The target is an ArsR family DNA-binding transcriptional regulator from Microlunatus soli: MTPAVADESASLARLARALSDPVRLRMLVALSESPAYPSDLADALKVSPSNMLDHLRHLRECGLVESVPGGVGSFVRLADLHLVTAVEELRNSAAFAVTTRNARSGDRPAGIADESVILAGSCG

The starting binder is a nanobody (VHH) of 116 residues: QVQLQESGGGLVQAGGSLRLSCVASGRLTSDTGVVWFRQAPGKERKFVAAIGSTLILYAESVKGRFTISRDNAKNTVHLQMNSLKPEDTAVYYCHSYHRKTRDDYWGKGTQVTVSS

Predicted structure:
């Protein structure tokens, strides 16, 4: 395994851990559309100010968010343009999975298909 | 370079309505997010409402009273403000952000005054 591949795996693992929290995921979706002030983000997502600051610290330590230059308070944005695209594609993939599940819920599959759907649900 | 111009502000009695417009000189695309902020005298600028490609957000203080919408064909974002209260008195600014280029622009603001 080359050093470049090992570095990529560690970086992907950090990203995956950041995305595993429902609040941080909602934050990344919101920030993929527009930068925001922390207090405003907390209000919009119905998260306490202290909890929001903890989540932002975590995302900042992971290199996923940064402060916007320009001197108007603590305006925060996604640190990387590739992350904007990645969040977009994750949202598209999630929407496709829901659409596929809804289309299948109207069918009564014989035998093994039901167990496959159950196992797919554990794929998380 | 995009320039933003707010309009629709004015003086209104409590319980009244106003409709703000933010007109962009450049094209608003599906990658452009627009956020309304407001700033009362001596206070920090505060989020009011945001509209992106798939996401609409409101500050808790305005939910149910304000509605943000946009017409990309006219390069315009609107903020319909109903059931206005004296605490809504502020200069309202629009801000645009293109999520792919990171270009951002501020309007010059429009005054909203709600008398009790």
């Amino acid at each position: 395994m080359t050093p470049a591949v090992a570095d990529e795996s560690a970086s992907l693992a950090r990203l995956a851990r950041a995305l595993s929290d429902p609040v941080r995921l909602r934050m990344l979706v919101a920030l993929s559309e527009s930068p925001a002030y922390p207090s405003d983000l907390a209000d919009a997502l119905k998260v306490s100010p202290s909890n929001m600051l903890d989540h932002l610290r975590h995302l900042r330590e992971c290199g996923l968010v940064e402060s916007v230059p320009g001197g108007v308070g603590s305006f925060v944005r996604l640190a990387d343009l590739h992350l904007v695209t990645a969040v977009e594609e994750l949202r598209n993939s999630a929407a496709f999975a829901v659409t596929t599940r809804n289309a299948r819920s109207g069918d009564r599959p014989a035998g093994i298909a039901d167990e496959s759907v159950i196992l797919a649900g554990s794929c998380g | 370079q995009v320039q933003l111009q707010e309009s629709g502000g004015g003086l209104v009695q409590a319980g009244g309505s106003l409709r703000l417009s933010c007109v962009a000189s450049g094209r608003l695309t599906s990658d452009t997010g627009v956020v309304w902020f407001r700033q009362a005298p001596g206070k920090e600028r505060k989020f009011v409402a945001a509209i992106g490609s798939t996401l609409i957000l409101y500050a808790e203080s305005v939910k149910g009273r304000f509605t943000i919408s946009r017409d990309n064909a006219k390069n315009t974002v609107h903020l319909q403000m109903n059931s206005l209260k004296p605490e809504d008195t502020a200069v309202y600014y629009c801000h645009s952000y293109h999520r792919k280029t990171r270009d951002d622009y501020w309007g010059k603001g429009t005054q909203v005054t709600v008398s009790s």

The site on the target spans helices, strands and loops. It mixes acidic residues (Glu33, Asp40, Asp43, Glu66, Glu88) and basic ones (Arg77, Arg91) with nonpolar surface from Val29, Ala30, Pro35, Phe75, Leu81 and Val84. Numbering is sequential along each chain and follows no antibody scheme. Nothing here is measured; every structure and outcome is a computed prediction. Each trial is compared with the current lead, which at first is the starting binder.

## Trial 1: Arg99His

Is Arg99His likely to harm binding? Yes, it is predicted to be very harmful, and it is not kept.

The binder's Arg99, in CDR3, packs against target Val84 and Glu88 and forms a salt bridge with the latter. With histidine, no reliable bound arrangement emerges. Being shorter and mostly uncharged, histidine probably cannot sustain the bridge.

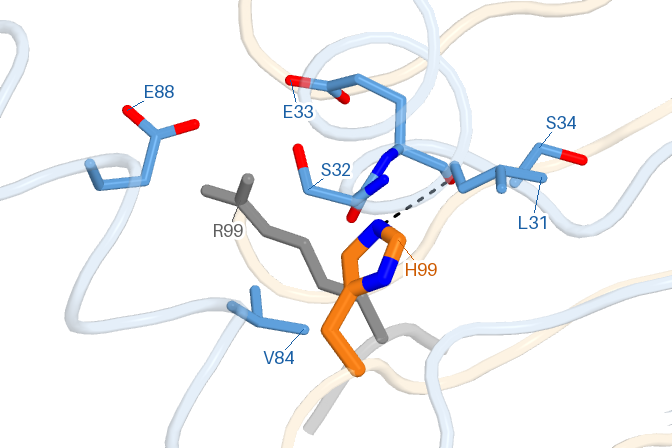
Arg99His, with the old side chain in gray, the new in orange, and target residues including Glu33, Val84 and Glu88 in blue. Here and below, any dashes link polar atoms that lie close in one sampled model; the text counts only contacts that most of the models share.

## Trial 2: Arg102Glu

How would binding shift if the binder took on Arg102Glu? It would likely weaken sharply, so the starting binder stays.

Arg102 in CDR3 forms a salt bridge with target Glu66, lies against target Arg77 and Leu81, and hydrogen-bonds to the target backbone at Leu78 and Ala79. Glutamate might seem a better neighbor for Arg77, but the variant cannot be placed with confidence. It would presumably repel Glu66, and it cannot donate those hydrogen bonds.

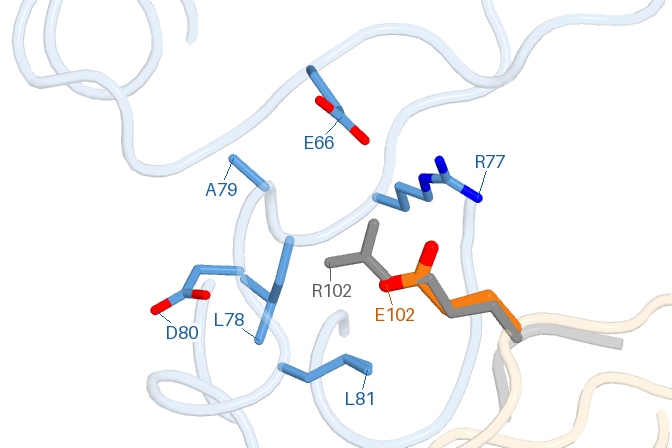
Arg102Glu, laid onto the earlier design's pose, with target Glu66, Arg77, Leu78 and Leu81.

## Trial 3: His95Leu

Does binding get worse or better with His95Leu? Worse, most likely, and histidine is retained.

His95 in CDR3 rests against target Phe75, and with leucine the modelled complex becomes uncertain. Since leucine is also nonpolar enough to suit Phe75, histidine's flat ring or its polarity may be what matters.

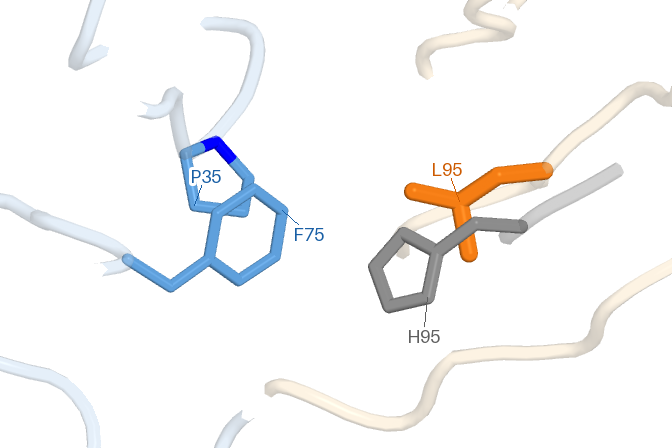
His95Leu with target Pro35 and Phe75.

## Trial 4: Tyr97Leu

Can Tyr97Leu be regarded as beneficial for engaging the target? No, it is predicted to be strongly detrimental, and it is dropped.

Tyr97 in CDR3 lies against the target loop at Ser34 and Pro35. The leucine variant finds no dependable position on the target. Aromatic rings often pack well against proline, and leucine probably cannot replace that broad face.

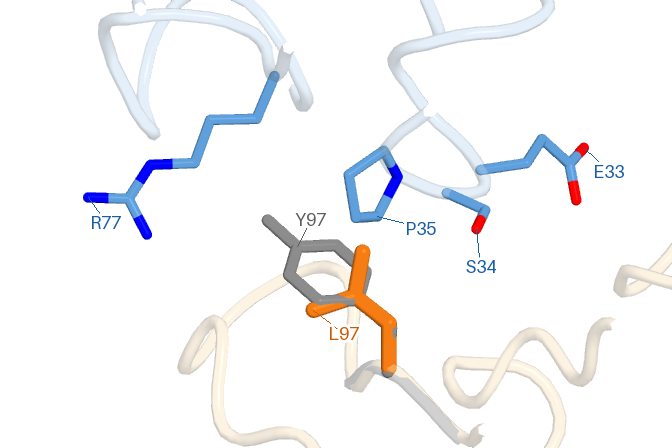
Tyr97Leu, laid onto the earlier design's pose, with target Glu33, Ser34, Pro35 and Arg77.

## Trial 5: Asp104Glu

Does Asp104Glu tend to improve or spoil binding? In the prediction it seems to do neither, so Asp104 stays.

This CDR3 aspartate has no consistent contact with the target, and the longer glutamate only grazes target Val68 and Phe75. Elsewhere, binder Glu60 gains a backbone hydrogen bond with target Asp43, and binder Asp31 no longer sits near the like charge of target Glu88. These shifts bring no evident net benefit.

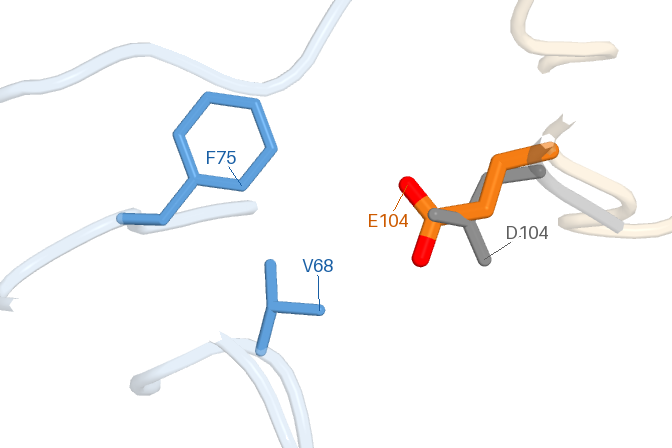
Asp104Glu with target Val68 and Phe75.

## Trial 6: Ser53Lys/Lys100Arg

Is Ser53Lys/Lys100Arg likely to harm binding? No, the pair is predicted to help, and this variant becomes the current lead.

In CDR2, Lys53 gives up serine's side-chain hydrogen bond to target Glu33, keeps the backbone one, and adds a salt bridge with target Glu88. In CDR3, Arg100 preserves lysine's bridge to Glu88 and adds a hydrogen bond to target Thr85.

Binder Leu55 and Glu60 gain backbone hydrogen bonds with target Glu33 and Asp43, respectively, while binder Phe47 loses its bond with target Asp40. Binder Arg99 is also no longer close to the like charge of target Arg91. The added polar contacts plausibly help, but neither change can be credited alone.

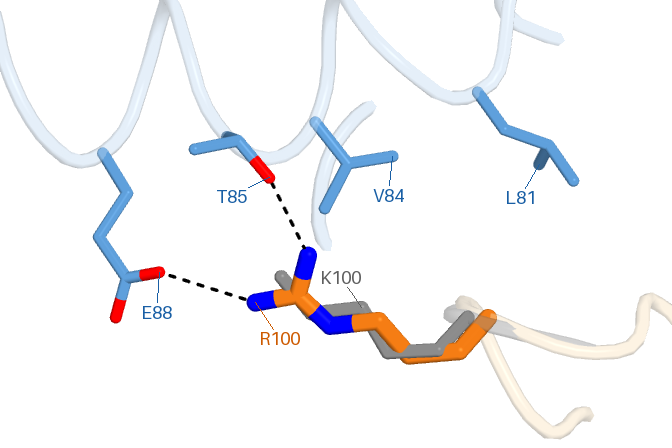
Lys100Arg with target Leu81, Val84, Thr85 and Glu88.

## Trial 7: Arg100Leu

How would binding shift with Arg100Leu? It is predicted to strengthen, and Leu100 joins Lys53 in the current lead.

Arginine's bonds to target Thr85 and Glu88 disappear, and leucine only brushes target Leu81, Val84 and Thr85, so the local contacts do not explain the gain. Farther away, binder Phe47 recovers its backbone hydrogen bond with target Asp40, and binder His95 and Trp106 settle against target Phe75, though binder Arg99 leaves Val84. With binder Lys53 and Arg99 already paired to Glu88, another positive charge may be dispensable, and removing it may let the binder sit better.

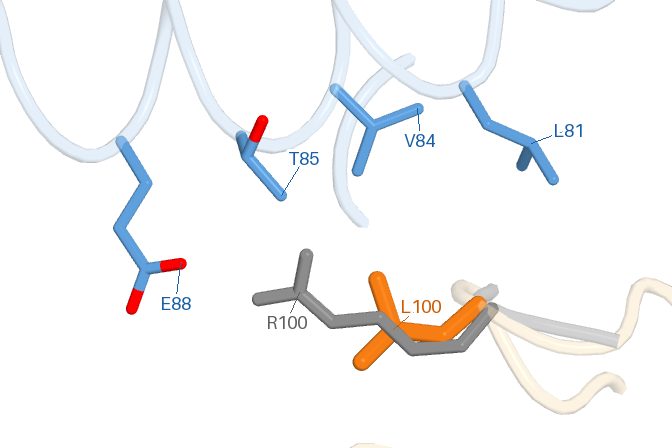
Arg100Leu with target Leu81, Val84, Thr85 and Glu88.

## Trial 8: Gly33Tyr

Is binding worse or better with the Gly33Tyr variant? Much worse, by prediction, and the current lead stands.

The binder's Gly33, in CDR1, makes only faint contact with target Glu33. Tyrosine leaves the complex without a trustworthy arrangement, which suggests too little room here for a large ring.

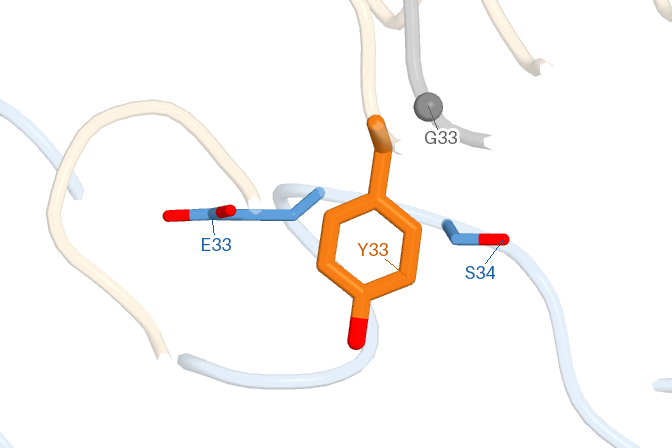
Binder Gly33Tyr with target Glu33 and Ser34.

## Trial 9: Thr54Ser

Can Thr54Ser be regarded as beneficial for binding? No, it is computed to be detrimental, so threonine remains.

At this CDR2 position, both residues hydrogen-bond to target Glu33 and Arg91 and make a backbone hydrogen bond with Glu33. The contacts therefore leave the loss unexplained. Threonine's extra methyl group may help hold the hydroxyl or the loop in position.

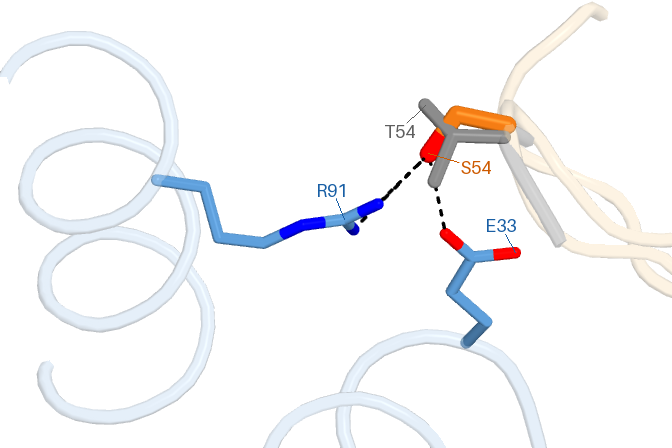
Thr54Ser with target Glu33 and Arg91.

## Trial 10: Leu55Tyr

Does Leu55Tyr tend to improve or spoil binding? It is predicted to spoil it badly, and it is set aside.

Leu55 in CDR2 nestles against target Val29, Ala30, Glu33 and Glu115, with a backbone hydrogen bond to Glu33. Tyrosine keeps only the packing against Glu33. Binder Thr54 also loses its backbone bond to that residue, and binder Leu57 leaves target Ala44. The longer, polar-tipped ring probably fits this helical surface poorly and displaces CDR2.

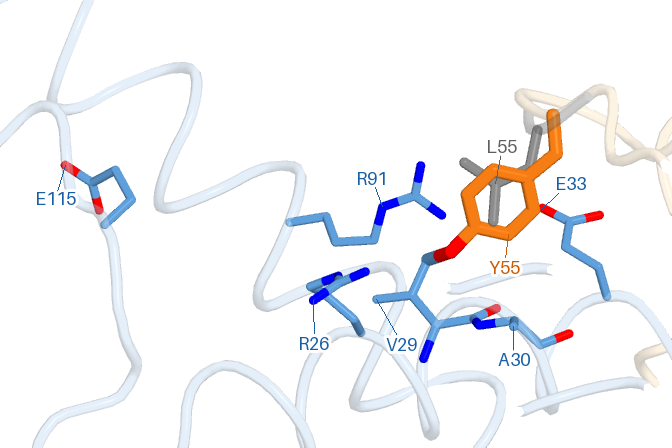
Leu55Tyr with target residues including Val29, Ala30, Glu33 and Glu115.

## Trial 11: Tyr97Val

Is Tyr97Val likely to be harmful to binding? Yes, the predicted harm is large, and Tyr97 stays.

Tyrosine covers target Ser34 and Pro35, whereas valine yields no convincing complex. Leucine fares similarly at this binder position, which supports the inference that a smaller aliphatic side chain cannot stand in for tyrosine.

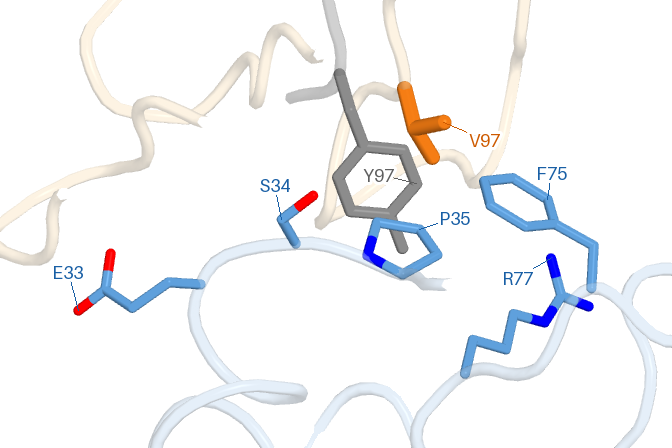
Tyr97Val with target residues including Ser34, Pro35 and Phe75.

## Trial 12: Tyr58Leu

How would binding shift if the binder took on Tyr58Leu? It would likely weaken, so the change is not carried forward.

Tyrosine and leucine at this CDR2 position both merely skim target Ala44. However, binder Phe47 loses its backbone hydrogen bond with target Asp40. Tyr58 may act indirectly, supporting the binder's framework where it meets the target.

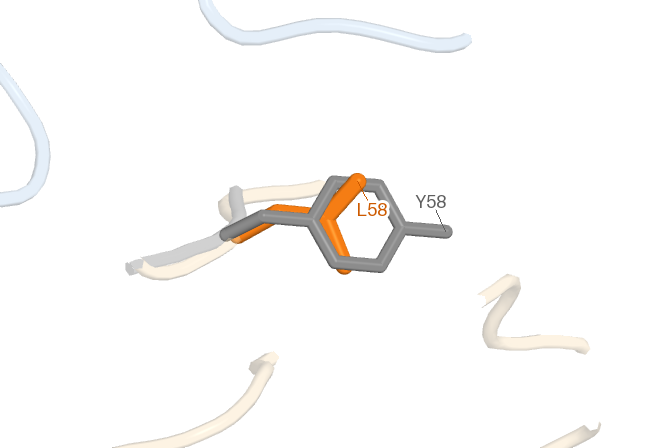
Tyr58Leu, with no target residue close enough to be drawn.

## Trial 13: Gly33Ala

Does binding get worse or better with Gly33Ala? Better, according to the prediction, and Ala33 joins Lys53 and Leu100 in the current lead.

Where the binder's glycine scarcely reaches target Glu33, alanine packs against target Ser34. Its methyl group seems to fill a small gap, one that would be too tight for the tyrosine tried earlier.

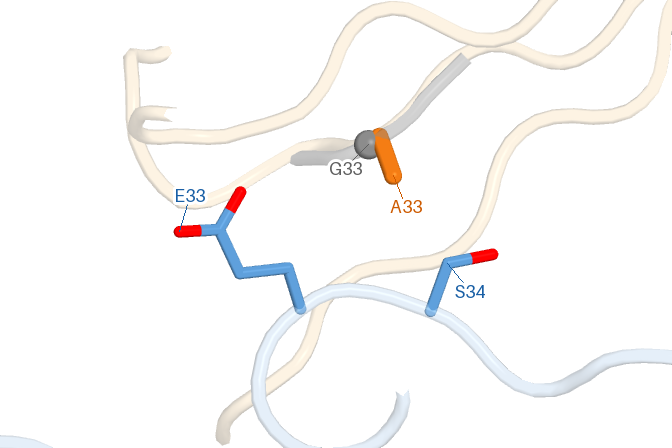
Binder Gly33Ala with target Glu33 and Ser34.

## Trial 14: Arg99Trp

Can Arg99Trp be regarded as beneficial for engaging the target? No, it is predicted to be highly detrimental, and arginine is kept.

In the current lead, Arg99 lies against target Glu33 and pairs with target Glu88. Tryptophan contacts target Glu33 and Val84 but cannot form the salt bridge. Binder Lys46 gains bridges to target Asp40 and Asp43, and binder Lys53 reaches Val84, yet binder Phe47 leaves target Ala44 and binder Leu55 leaves target Val29 and Ala30. The binder appears to shift, and as with histidine, the missing positive charge is a plausible cause of the loss.

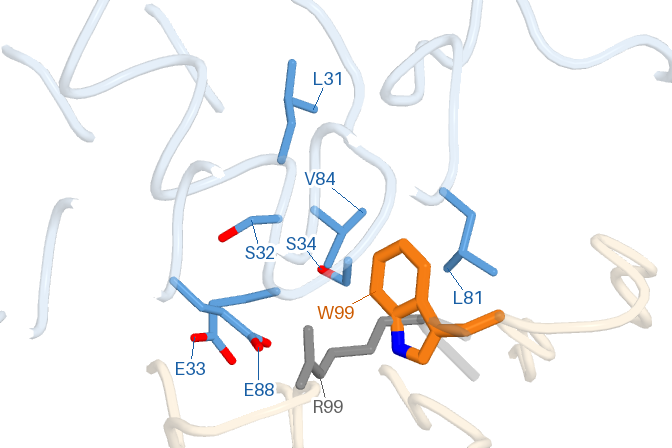
Arg99Trp with target residues including Glu33, Val84 and Glu88.

## Trial 15: Arg102Gly

Does Arg102Gly tend to improve or spoil binding? It is expected to spoil it severely, leaving the current lead unchanged.

Glycine forfeits the salt bridge with target Glu66, the packing against target Arg77 and the hydrogen bond to the backbone of target Leu78, retaining just a light touch on target Leu81. Binder Phe37, Leu57 and Trp106 lose their packing with target Phe75, Ala44 and Gly71, respectively, although binder Arg99 regains target Val84. Together with the glutamate result, this suggests that Arg102 anchors the wider interface.

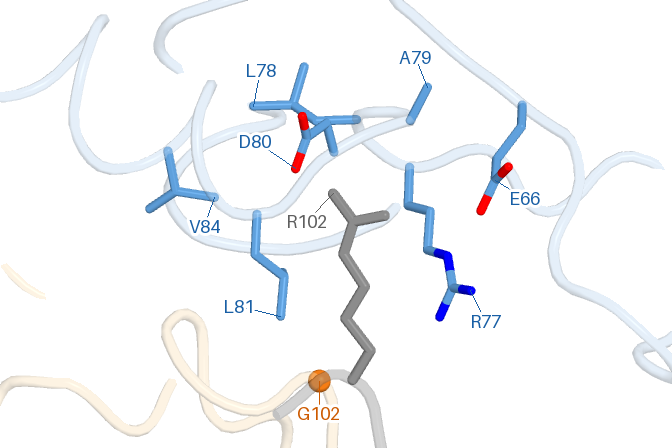
Arg102Gly with target residues including Glu66, Arg77, Leu78 and Leu81.

## Trial 16: Gly52Lys/Thr54Pro

Is Gly52Lys/Thr54Pro likely to harm binding? Yes, the pair is predicted to do great harm, and neither change is kept.

In CDR2, Gly52 just brushes target Glu33, while Thr54 hydrogen-bonds to target Glu33 and Arg91. The variant has no reliable bound structure. Lysine may crowd the interface, and proline lacks both a hydroxyl and a backbone NH, but their effects cannot be separated.

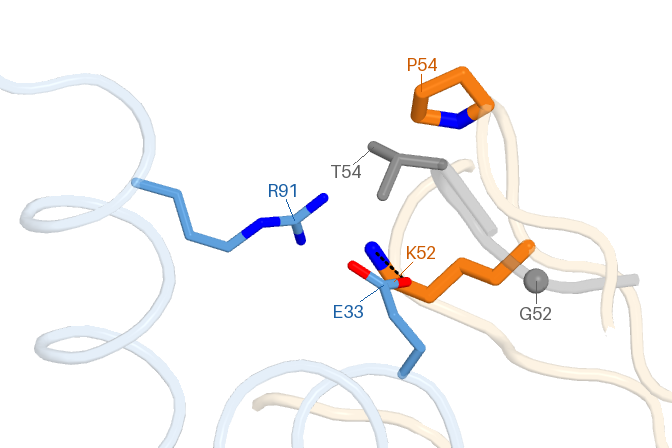
Gly52Lys/Thr54Pro with target Glu33 and Arg91.

## What this target wants

The best design overall carries Gly33Ala/Ser53Lys/Lys100Leu. It is predicted to bind far better than the starting binder, and its interface is modelled with confidence.

Its sequence is: QVQLQESGGGLVQAGGSLRLSCVASGRLTSDTAVVWFRQAPGKERKFVAAIGKTLILYAESVKGRFTISRDNAKNTVHLQMNSLKPEDTAVYYCHSYHRLTRDDYWGKGTQVTVSS

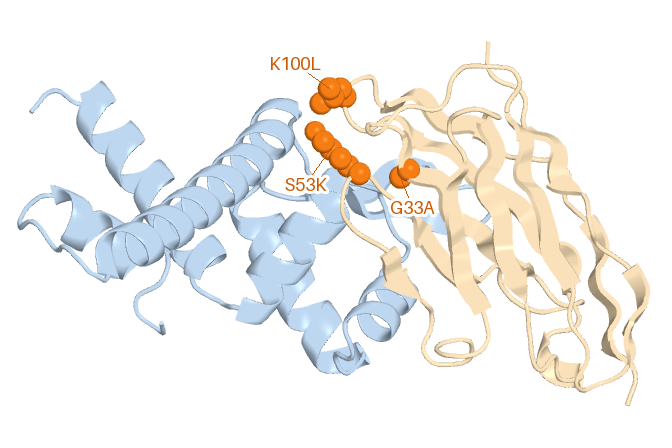
The whole final complex, with the target in pale blue, the binder in pale orange, and binder Ala33, Lys53 and Leu100 as orange spheres.

The predictions favor long, positive binder side chains facing the target's acids: Arg102 at Glu66, and Arg99 at Glu88. Binder Lys53 also pairs with Glu88, though it is never tested alone. Around target Glu33, they favor a closely fitted CDR2, with Thr54 supplying hydrogen bonds and Leu55 covering target Val29 and Ala30. Binder position 33 does best with a small alanine, and at position 100 leucine outperforms arginine when Lys53 is present.

Rings carry much of the remaining interface, with binder Tyr97 against target Ser34 and Pro35, binder His95 against target Phe75, and binder Tyr58 in a possible supporting role. The framework's Phe37, Phe47 and Trp106 add packing, although no trial changes them.

The predictions argue against bulky rings at binder positions 33 and 55, aliphatic replacements at 58, 95 and 97, serine at 54, the Gly52Lys/Thr54Pro pair, and giving up the arginine at either 99 or 102.